Nanobody variants against a DUF1330 domain-containing protein

The target is a DUF1330 domain-containing protein from Micromonosporaceae.

Target sequence: MTDQEPFRIVAVVEMATGHFEAGGRYEDEVLALLGRHGGQVERRLRTGDGGSEVQILAFESRAGYEAVLTDPARLSLRAALGVAAPTTRVLEVSDVP

Starting nanobody, numbered sequentially rather than by an antibody scheme: QVQLQESGGGLVQAGGSLRLSCTTSGRTFTIIAESWFRQAPGEEREFVGAISLKGGKIYYADSVKGRFTISRDNAKNTFYLQMNSLKTEDTAVYYCAALEIRKDGNELEMNMYWGQGTQVTVSS

Predicted structure:
């Protein structure tokens, strides 16, 4: 049996200056890929100006998260955006008992 | 901190073959994927293919499946795009790229590094 605790992250997303809407659409599309890799969005929050997001994401395993990062759809979306692509800080987190 | 150098572009007749190379240097142990993209004039940069270094899975865009092959030489920190049965619509600037993940404590840092591009021109 595999470890049953999820792999959980907090992603802090910063949209590129001048590209807040494109960054938001990118995040919409990438988060839609999570399901095929055993992932889900637990919470998604955005600042009022649209320049930043905080996302709590859970995966069945770290391998699922890494598979999202290398998913050809994500790679294609990111290449199309170029300098307009958001940057992301990712923290690995656990529930506090 | 990761540098990429491309080589192998040029002019080739339709139906011909060409091999592109991309050498990675610097902090290469943090690379988790190596990829090829292309961009034709007036178009967005298009995914061509990638190799995941965790598990070795290789992906191709539908437009190049069966004609293009990605491989790598670990000893040389070099990966390749073998392009066979080239068509005029394959004409583009080809870019190699590398996806890095670094773990710093509980933080995961992600970066994408790009080569400068190499022109491939396929004449009829």
């Amino acid at each position: 049996m595999t470890d049953q605790e999820p792999f959980r992250i907090v992603a802090v997303v910063e949209m590129a200056t001048g590209h807040f809407e494109a960054g938001g659409r990118y995040e919409d599309e990438v988060l839609a890929l999570l399901g095929r890799h055993g992932g889900q969005v637990e919470r998604r929050l955005r600042t009022g100006d649209g320049g930043s997001e905080v996302q709590i994401l859970a995966f069945e395993s770290r391998a699922g998260y890494e598979a999202v990062l290398t998913d050809p759809a994500r790679l294609s979306l990111r290449a199309a955006l170029g300098v307009a692509a958001p940057t992301t800080r990712v923290l690995e987190v656990s529930d506090v008992p | 901190q990761v540098q990429l150098q491309e080589s192998g572009g040029g002019l080739v007749q339709a139906g011909g073959s060409l091999r592109l190379s991309c050498t990675t240097s610097g902090r290469t142990f943090t690379i988790i994927a190596e990829s090829w993209f292309r961009q034709a004039p007036g178009e967005e940069r298009e995914f061509v293919g990638a190799i995941s270094l965790k598990g070795g899975k290789i992906y191709y865009a539908d437009s190049v499946k069966g004609r293009f092959t990605i491989s790598r030489d670990n000893a040389k920190n070099t990966f390749y795009l073998q392009m066979n049965s080239l068509k005029t619509e394959d004409t583009a600037v080809y870019y190699c790229a590398a996806l890095e993940i670094r773990k710093d404590g509980n933080e995961l840092e992600m970066n994408m590094y790009w080569g400068q591009g190499t022109q491939v021109t396929v004449s009829s």

All structures and outcomes here are model predictions, and none comes from an experiment.

1. The K54Y plus M112I candidate is predicted to be a far worse binder than the parent, meaning the best design so far, here the starting nanobody. In the parent, binder Lys54 in CDR2 forms a salt bridge with target Glu66, while binder Met112 in CDR3 only grazes target Leu75. Tyrosine cannot supply lysine's positive charge, which may account for part of the loss. The candidate has no reliably placed complex, so its new contacts are unknown, and neither replacement is kept.

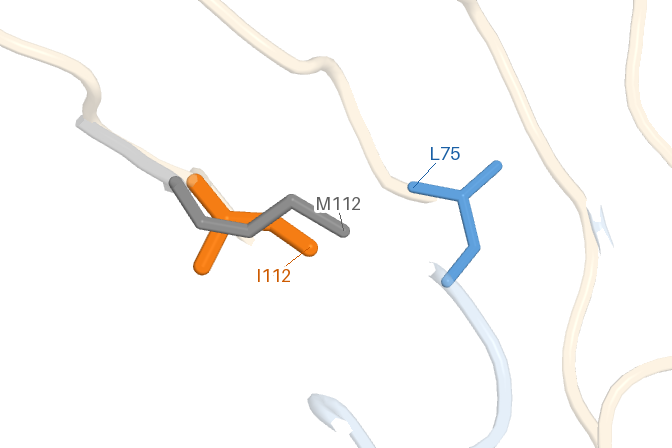
M112I beside target Leu75, with the old side chain in gray, the new one in orange and target residues in blue. Each close-up shows one of several predicted models, with close polar atoms joined by dashes; the text counts only contacts that most of the models share.

2. With K54H and K103R, the predicted grip on the target is looser than before. The two binder lysines pair with target Glu66 and Glu92, respectively. Histidine is shorter and mostly uncharged at neutral pH, while arginine keeps the charge on a broader, flatter tip. Either could disturb its salt bridge, but the modelled complex is too uncertain to say which does.

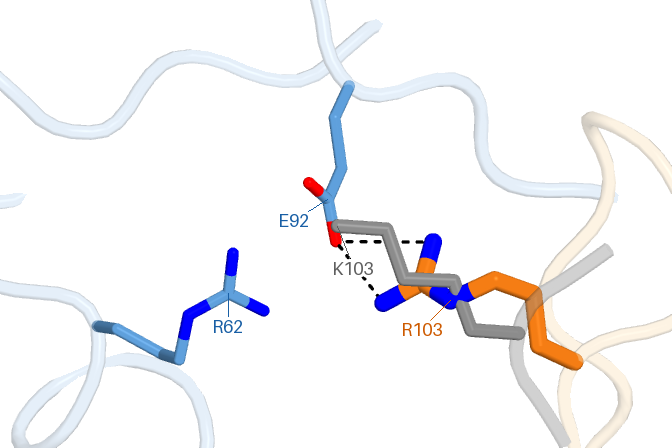
K103R with target Arg62 and Glu92.

3. L99Y and L108I are expected to leave the nanobody binding less tightly. Both positions are in CDR3. Binder Leu99 rests against target Leu69, and binder Leu108 sits against target Phe7 and Val90, with a backbone hydrogen bond to the latter. No dependable binding geometry emerges, though tyrosine's bulk or isoleucine's branching near the backbone could spoil these hydrophobic fits.

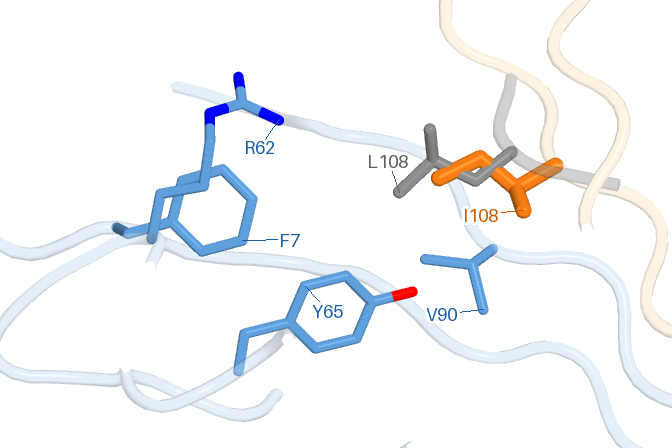
L108I among target Phe7, Arg62, Tyr65 and Val90.

4. When it comes to S52K with N106G, predicted binding gets worse. Binder Ser52 in CDR2 has no consistent partner, while binder Asn106 in CDR3 hydrogen-bonds to target Glu92, backbone to backbone. Glycine can make that bond too, but may loosen the loop, and lysine adds length and charge where a small residue sits. These remain guesses, because the candidate cannot be placed with confidence.

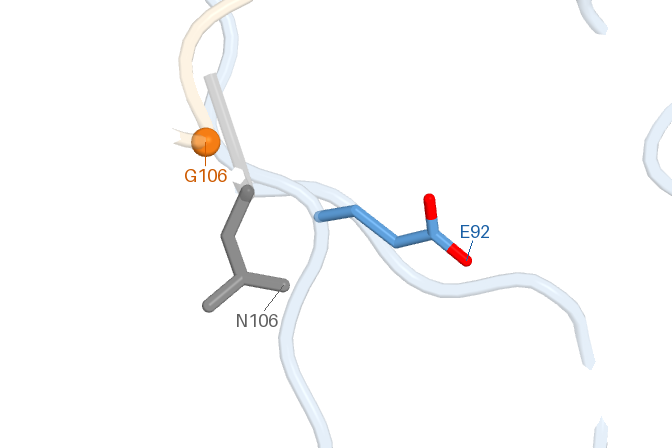
N106G next to target Glu92.

5. The I32M plus Y59M candidate looks like a worse binder than the parent in the prediction. Binder Ile32 in CDR1 touches target Thr70, and binder Tyr59 in CDR2 lies against target Pro72, both on the helical part of the site. Flexible methionines may fit there less well than a branched side chain and a flat ring, although their actual placement is unresolved.

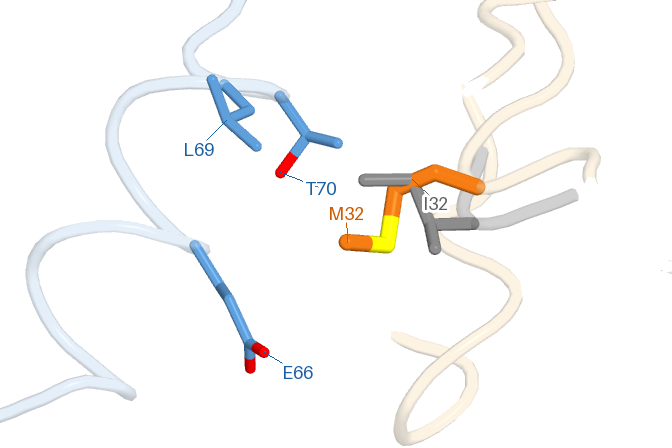
I32M with target Glu66, Leu69 and Thr70.

6. With A33P and E107L, the modelled grip is far looser than the parent's. Binder Ala33 in CDR1 contacts target Thr70. Binder Glu107 in CDR3 lies along target Arg89 and Leu91 and forms a salt bridge with the arginine. Proline restricts the backbone and removes its amide hydrogen, while leucine gives up the charge pair. Without a trustworthy structure, the two effects cannot be separated.

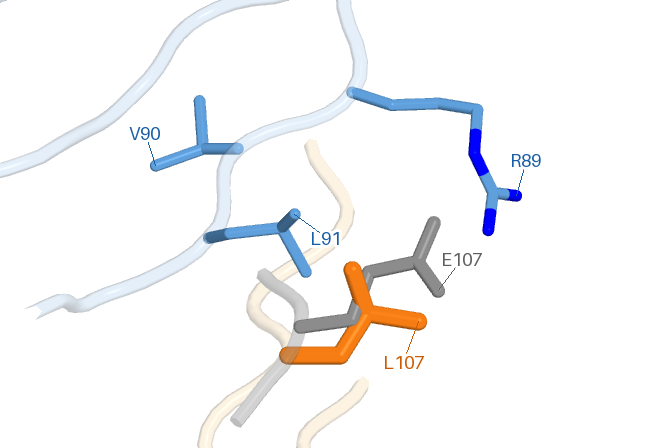
E107L beside target Arg89, Val90 and Leu91.

7. Y59K and N106I probably leave the nanobody binding less tightly, according to the prediction. Lysine removes the binder ring that covers target Pro72, and isoleucine puts a branched, nonpolar side chain where the binder backbone pairs with target Glu92. Aromatic rings often sit well against proline, so that loss is a plausible cost, but the new contacts cannot be read reliably.

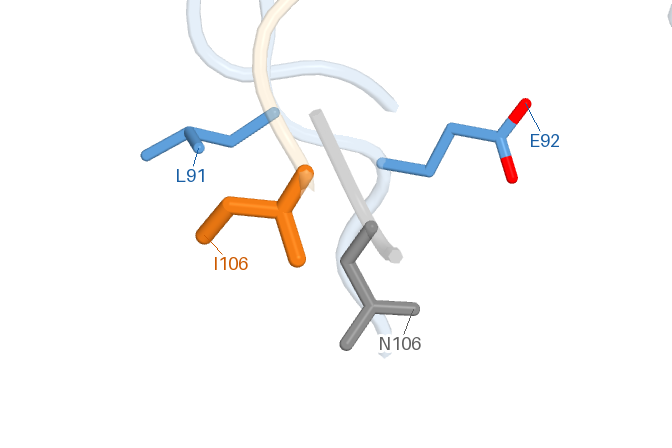
N106I near target Leu91 and Glu92.

8. For N106D with E107N, predicted binding stays about where it was. Binder Asn107 still touches target Arg89 but lacks glutamate's salt bridge and its contact with target Leu91. Binder Asp106 picks up a salt bridge to that same arginine, in place of the backbone bond to target Glu92. The negative charge effectively moves one position along the loop, which may offset the losses. Some framework contacts also shift, and the parent stays.

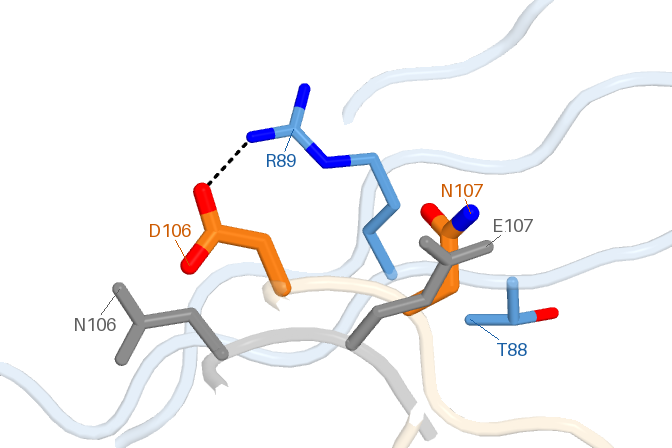
E107N and N106D with target Thr88 and Arg89, the old binder laid onto the new pose.

9. The I32L plus E107I candidate is predicted to be neither a better nor a worse binder than the parent. Binder residue 32 shifts from target Thr70 to Leu69. Binder Ile107 loses the salt bridge but still lies against target Arg89 and Leu91, suggesting that nonpolar contact can do some of glutamate's work here. Neither replacement is carried forward.

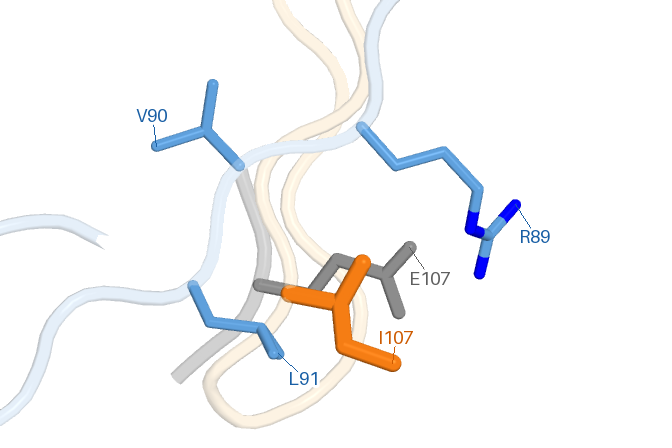
E107I against target Arg89, Val90 and Leu91.

10. With Y59F and N106M, the computed grip is looser than before. Phenylalanine retains the binder ring that meets target Pro72 in the parent and drops only the hydroxyl. Methionine replaces a short polar side chain at the backbone link to target Glu92. Asparagine readily adopts turn conformations, so loop shape may be involved, but the candidate's position on the target is too doubtful to confirm this.

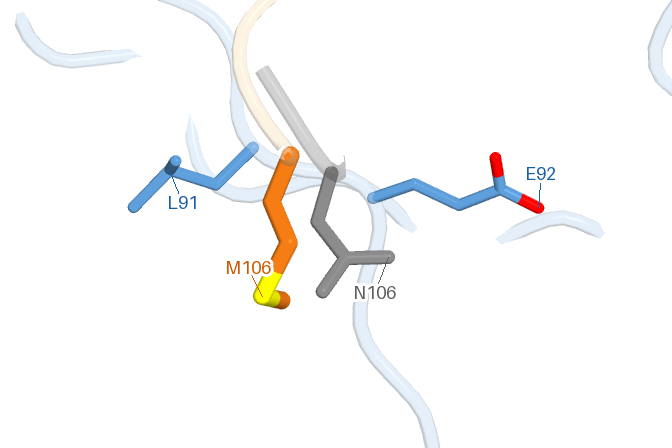
N106M near target Leu91 and Glu92, the candidate laid onto the parent's pose.

11. L99R and L108W are expected to leave the nanobody binding far less tightly. Arginine brings a charge to the binder position facing hydrophobic target Leu69, and tryptophan needs much more room than the leucine lying against target Phe7 and Val90. An unpaired charge and crowding are both reasonable suspects, though no well-defined complex is available to check them.

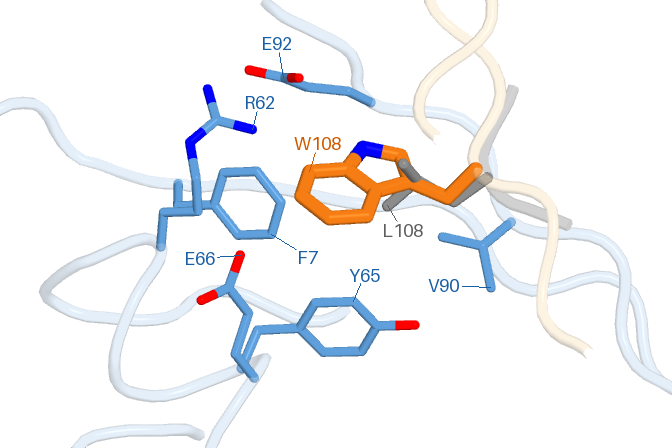
L108W among target Phe7, Arg62, Tyr65, Glu66, Val90 and Glu92.

12. When it comes to E107M with M112E, predicted binding gets far better. Binder Met107 keeps the packing against target Arg89 and Leu91 without the salt bridge. At binder position 112, a methionine that only brushes target Leu75 becomes a glutamate that lies against target Arg78 and pairs with its charge. That new pairing is an attractive explanation, although the replacements arrive together. This candidate becomes the parent.

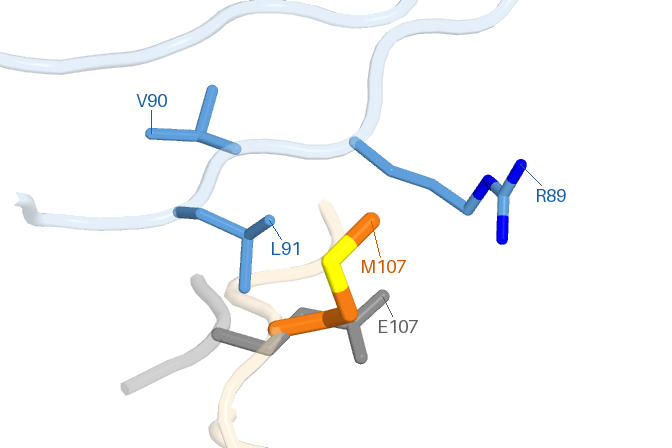
E107M with target Arg89, Val90 and Leu91.

13. The M107I plus E112M candidate looks, in the prediction, like a far worse binder than its parent. Binder Ile107 touches the same target residues as the methionine, Arg89 and Leu91. Binder Met112 still reaches target Arg78 but cannot form a salt bridge. The missing charge pair is the clearest difference, suggesting that mere contact with this arginine is not enough. The parent keeps Met107 and Glu112.

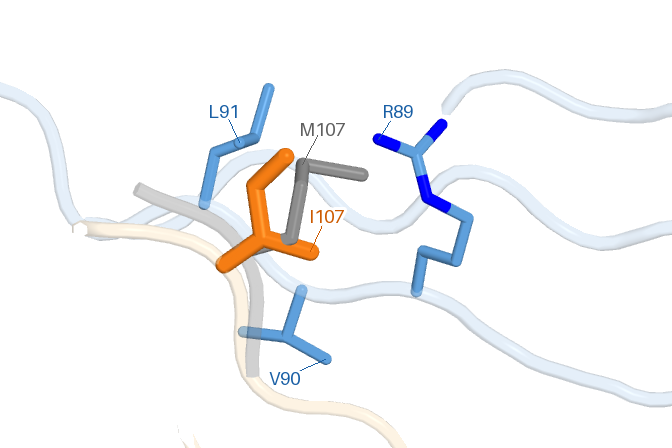
M107I beside target Arg89, Val90 and Leu91.

14. With I32L and M107E, the predicted grip is tighter than before. Binder Leu32 keeps isoleucine's contacts with target Leu69 and Thr70 and also reaches target Glu66. Binder Glu107 restores the salt bridge to target Arg89, and nearby binder Lys103 regains its own to target Glu92, though a few packing contacts elsewhere are lost. Better helix coverage and better charge pairing along the strand could both contribute. Both replacements join Glu112 in the new parent.

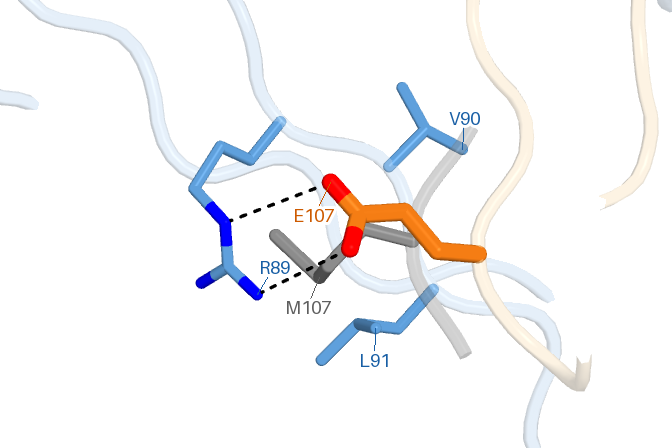
M107E against target Arg89, Val90 and Leu91.

15. K54D and N106R are predicted to leave the nanobody binding less tightly. Binder Asp54 puts a negative charge near target Glu66, turning a salt bridge into a likely repulsion. Binder Arg106 only skims target Val90 and Leu91, and the backbone bond to target Glu92 disappears, as does that residue's salt bridge with binder Lys103. Both regions appear to suffer, and the parent stays.

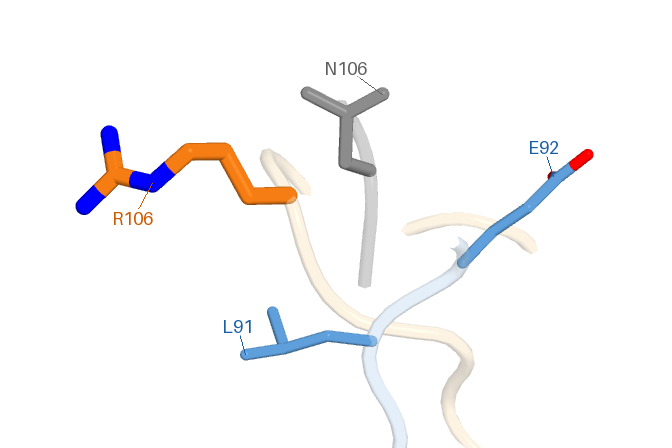
N106R near target Leu91 and Glu92.

16. For N106W with E112G, computed binding gets far worse. Glycine removes the binder carboxylate that pairs with target Arg78, and tryptophan adds a large ring at the backbone link to target Glu92. The candidate has no reliable bound arrangement. The outcome fits an important role for binder Glu112, but the tryptophan could be costly too.

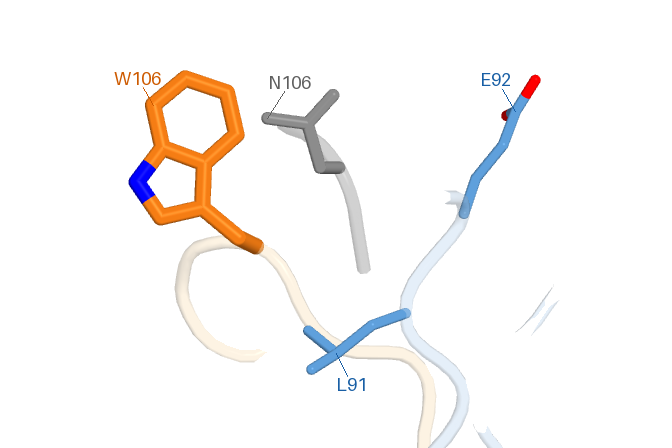
N106W with target Leu91 and Glu92.

17. The L32S plus E107Q candidate is modelled as a far worse binder than the parent. Binder Leu32 spans target Glu66, Leu69 and Thr70, whereas the small, polar serine makes no lasting contact. Binder Gln107 stays against target Arg89 and Leu91 but loses the salt bridge. Uncharged residues at 107 are tolerated in candidates 9 and 12, so the lost packing at 32 seems the likelier cause, though it is not tested alone.

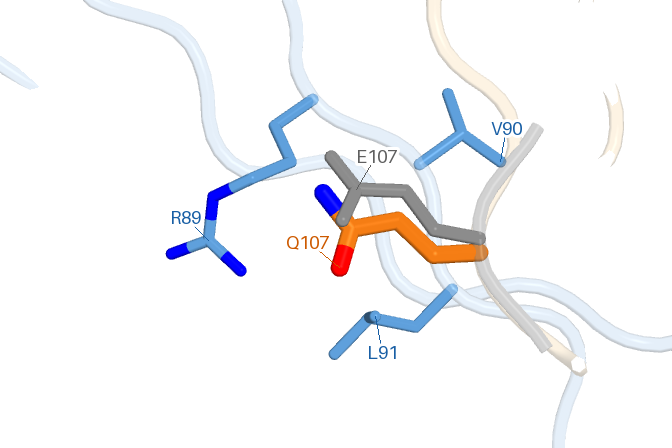
E107Q beside target Arg89, Val90 and Leu91.

18. With S52N and I101L, the predicted grip is tighter than the parent's. Binder Ser52 hardly reaches target Thr70, while the longer asparagine hydrogen-bonds to it. In CDR3, binder Ile101 only grazes target Arg62, Tyr65, Glu66 and Leu69, whereas leucine, branching farther from the backbone, settles against Tyr65 and Leu69. Binder Leu99 also gains contact with target Thr70. Each replacement firms up a marginal contact, so either or both may help, and both are kept.

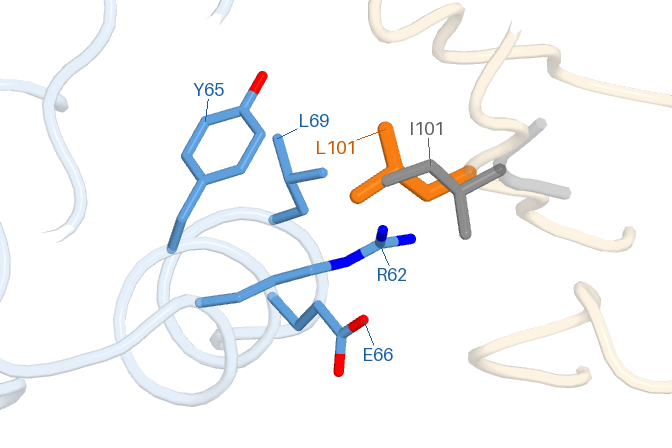
I101L among target Arg62, Tyr65, Glu66 and Leu69.

Candidate 18 is the best design overall and is predicted to bind far better than the starting nanobody. It differs from the start by I32L, S52N, I101L and M112E.

Final sequence: QVQLQESGGGLVQAGGSLRLSCTTSGRTFTILAESWFRQAPGEEREFVGAINLKGGKIYYADSVKGRFTISRDNAKNTFYLQMNSLKTEDTAVYYCAALELRKDGNELEMNEYWGQGTQVTVSS

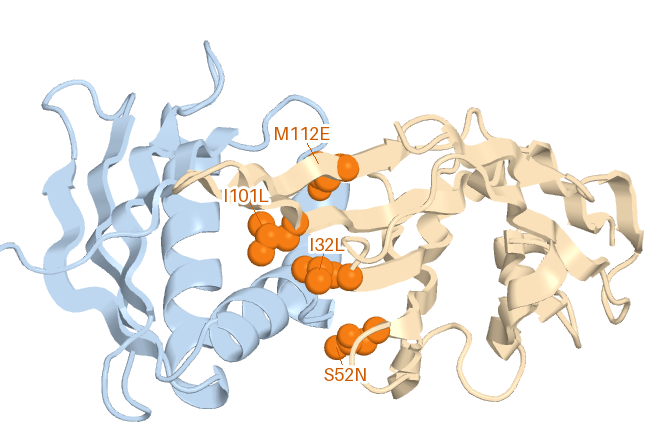
The whole final complex, with the target in pale blue, the binder in pale orange and side chains that differ from the start as orange spheres.

So what does this target want from a binder? Every candidate carries paired replacements, so preferences at single positions are inferences. The predictions favor matched charges, most consistently a glutamate at binder position 112 facing target Arg78. They also favor keeping binder Lys54 opposite target Glu66 and binder Lys103 opposite target Glu92. Binder position 107 seems more forgiving: glutamate both packs against and pairs with target Arg89, but methionine or isoleucine can preserve the packing.

On the helical surface around target Tyr65, Leu69 and Thr70, the predictions favor medium-sized hydrophobic side chains, with leucines at binder positions 32, 99 and 101, supported by Ala33, Met110 and a hydrogen bond from Asn52. Binder Tyr59 and framework Phe47 cover target Pro72, while binder Phe37, Glu44 and Arg45 extend the interface to target Ala79 and Ala80. Along the strand, the favored design keeps binder Asn106 and Leu108, whose backbones pair with target Glu92 and Val90.

The predictions argue against an acidic or neutral residue at binder position 54, an uncharged one at 112 and a small polar one at 32. They also suggest caution with proline at 33, added bulk or charge at 99, a differently shaped side chain at 108, and glycine or large side chains at 106.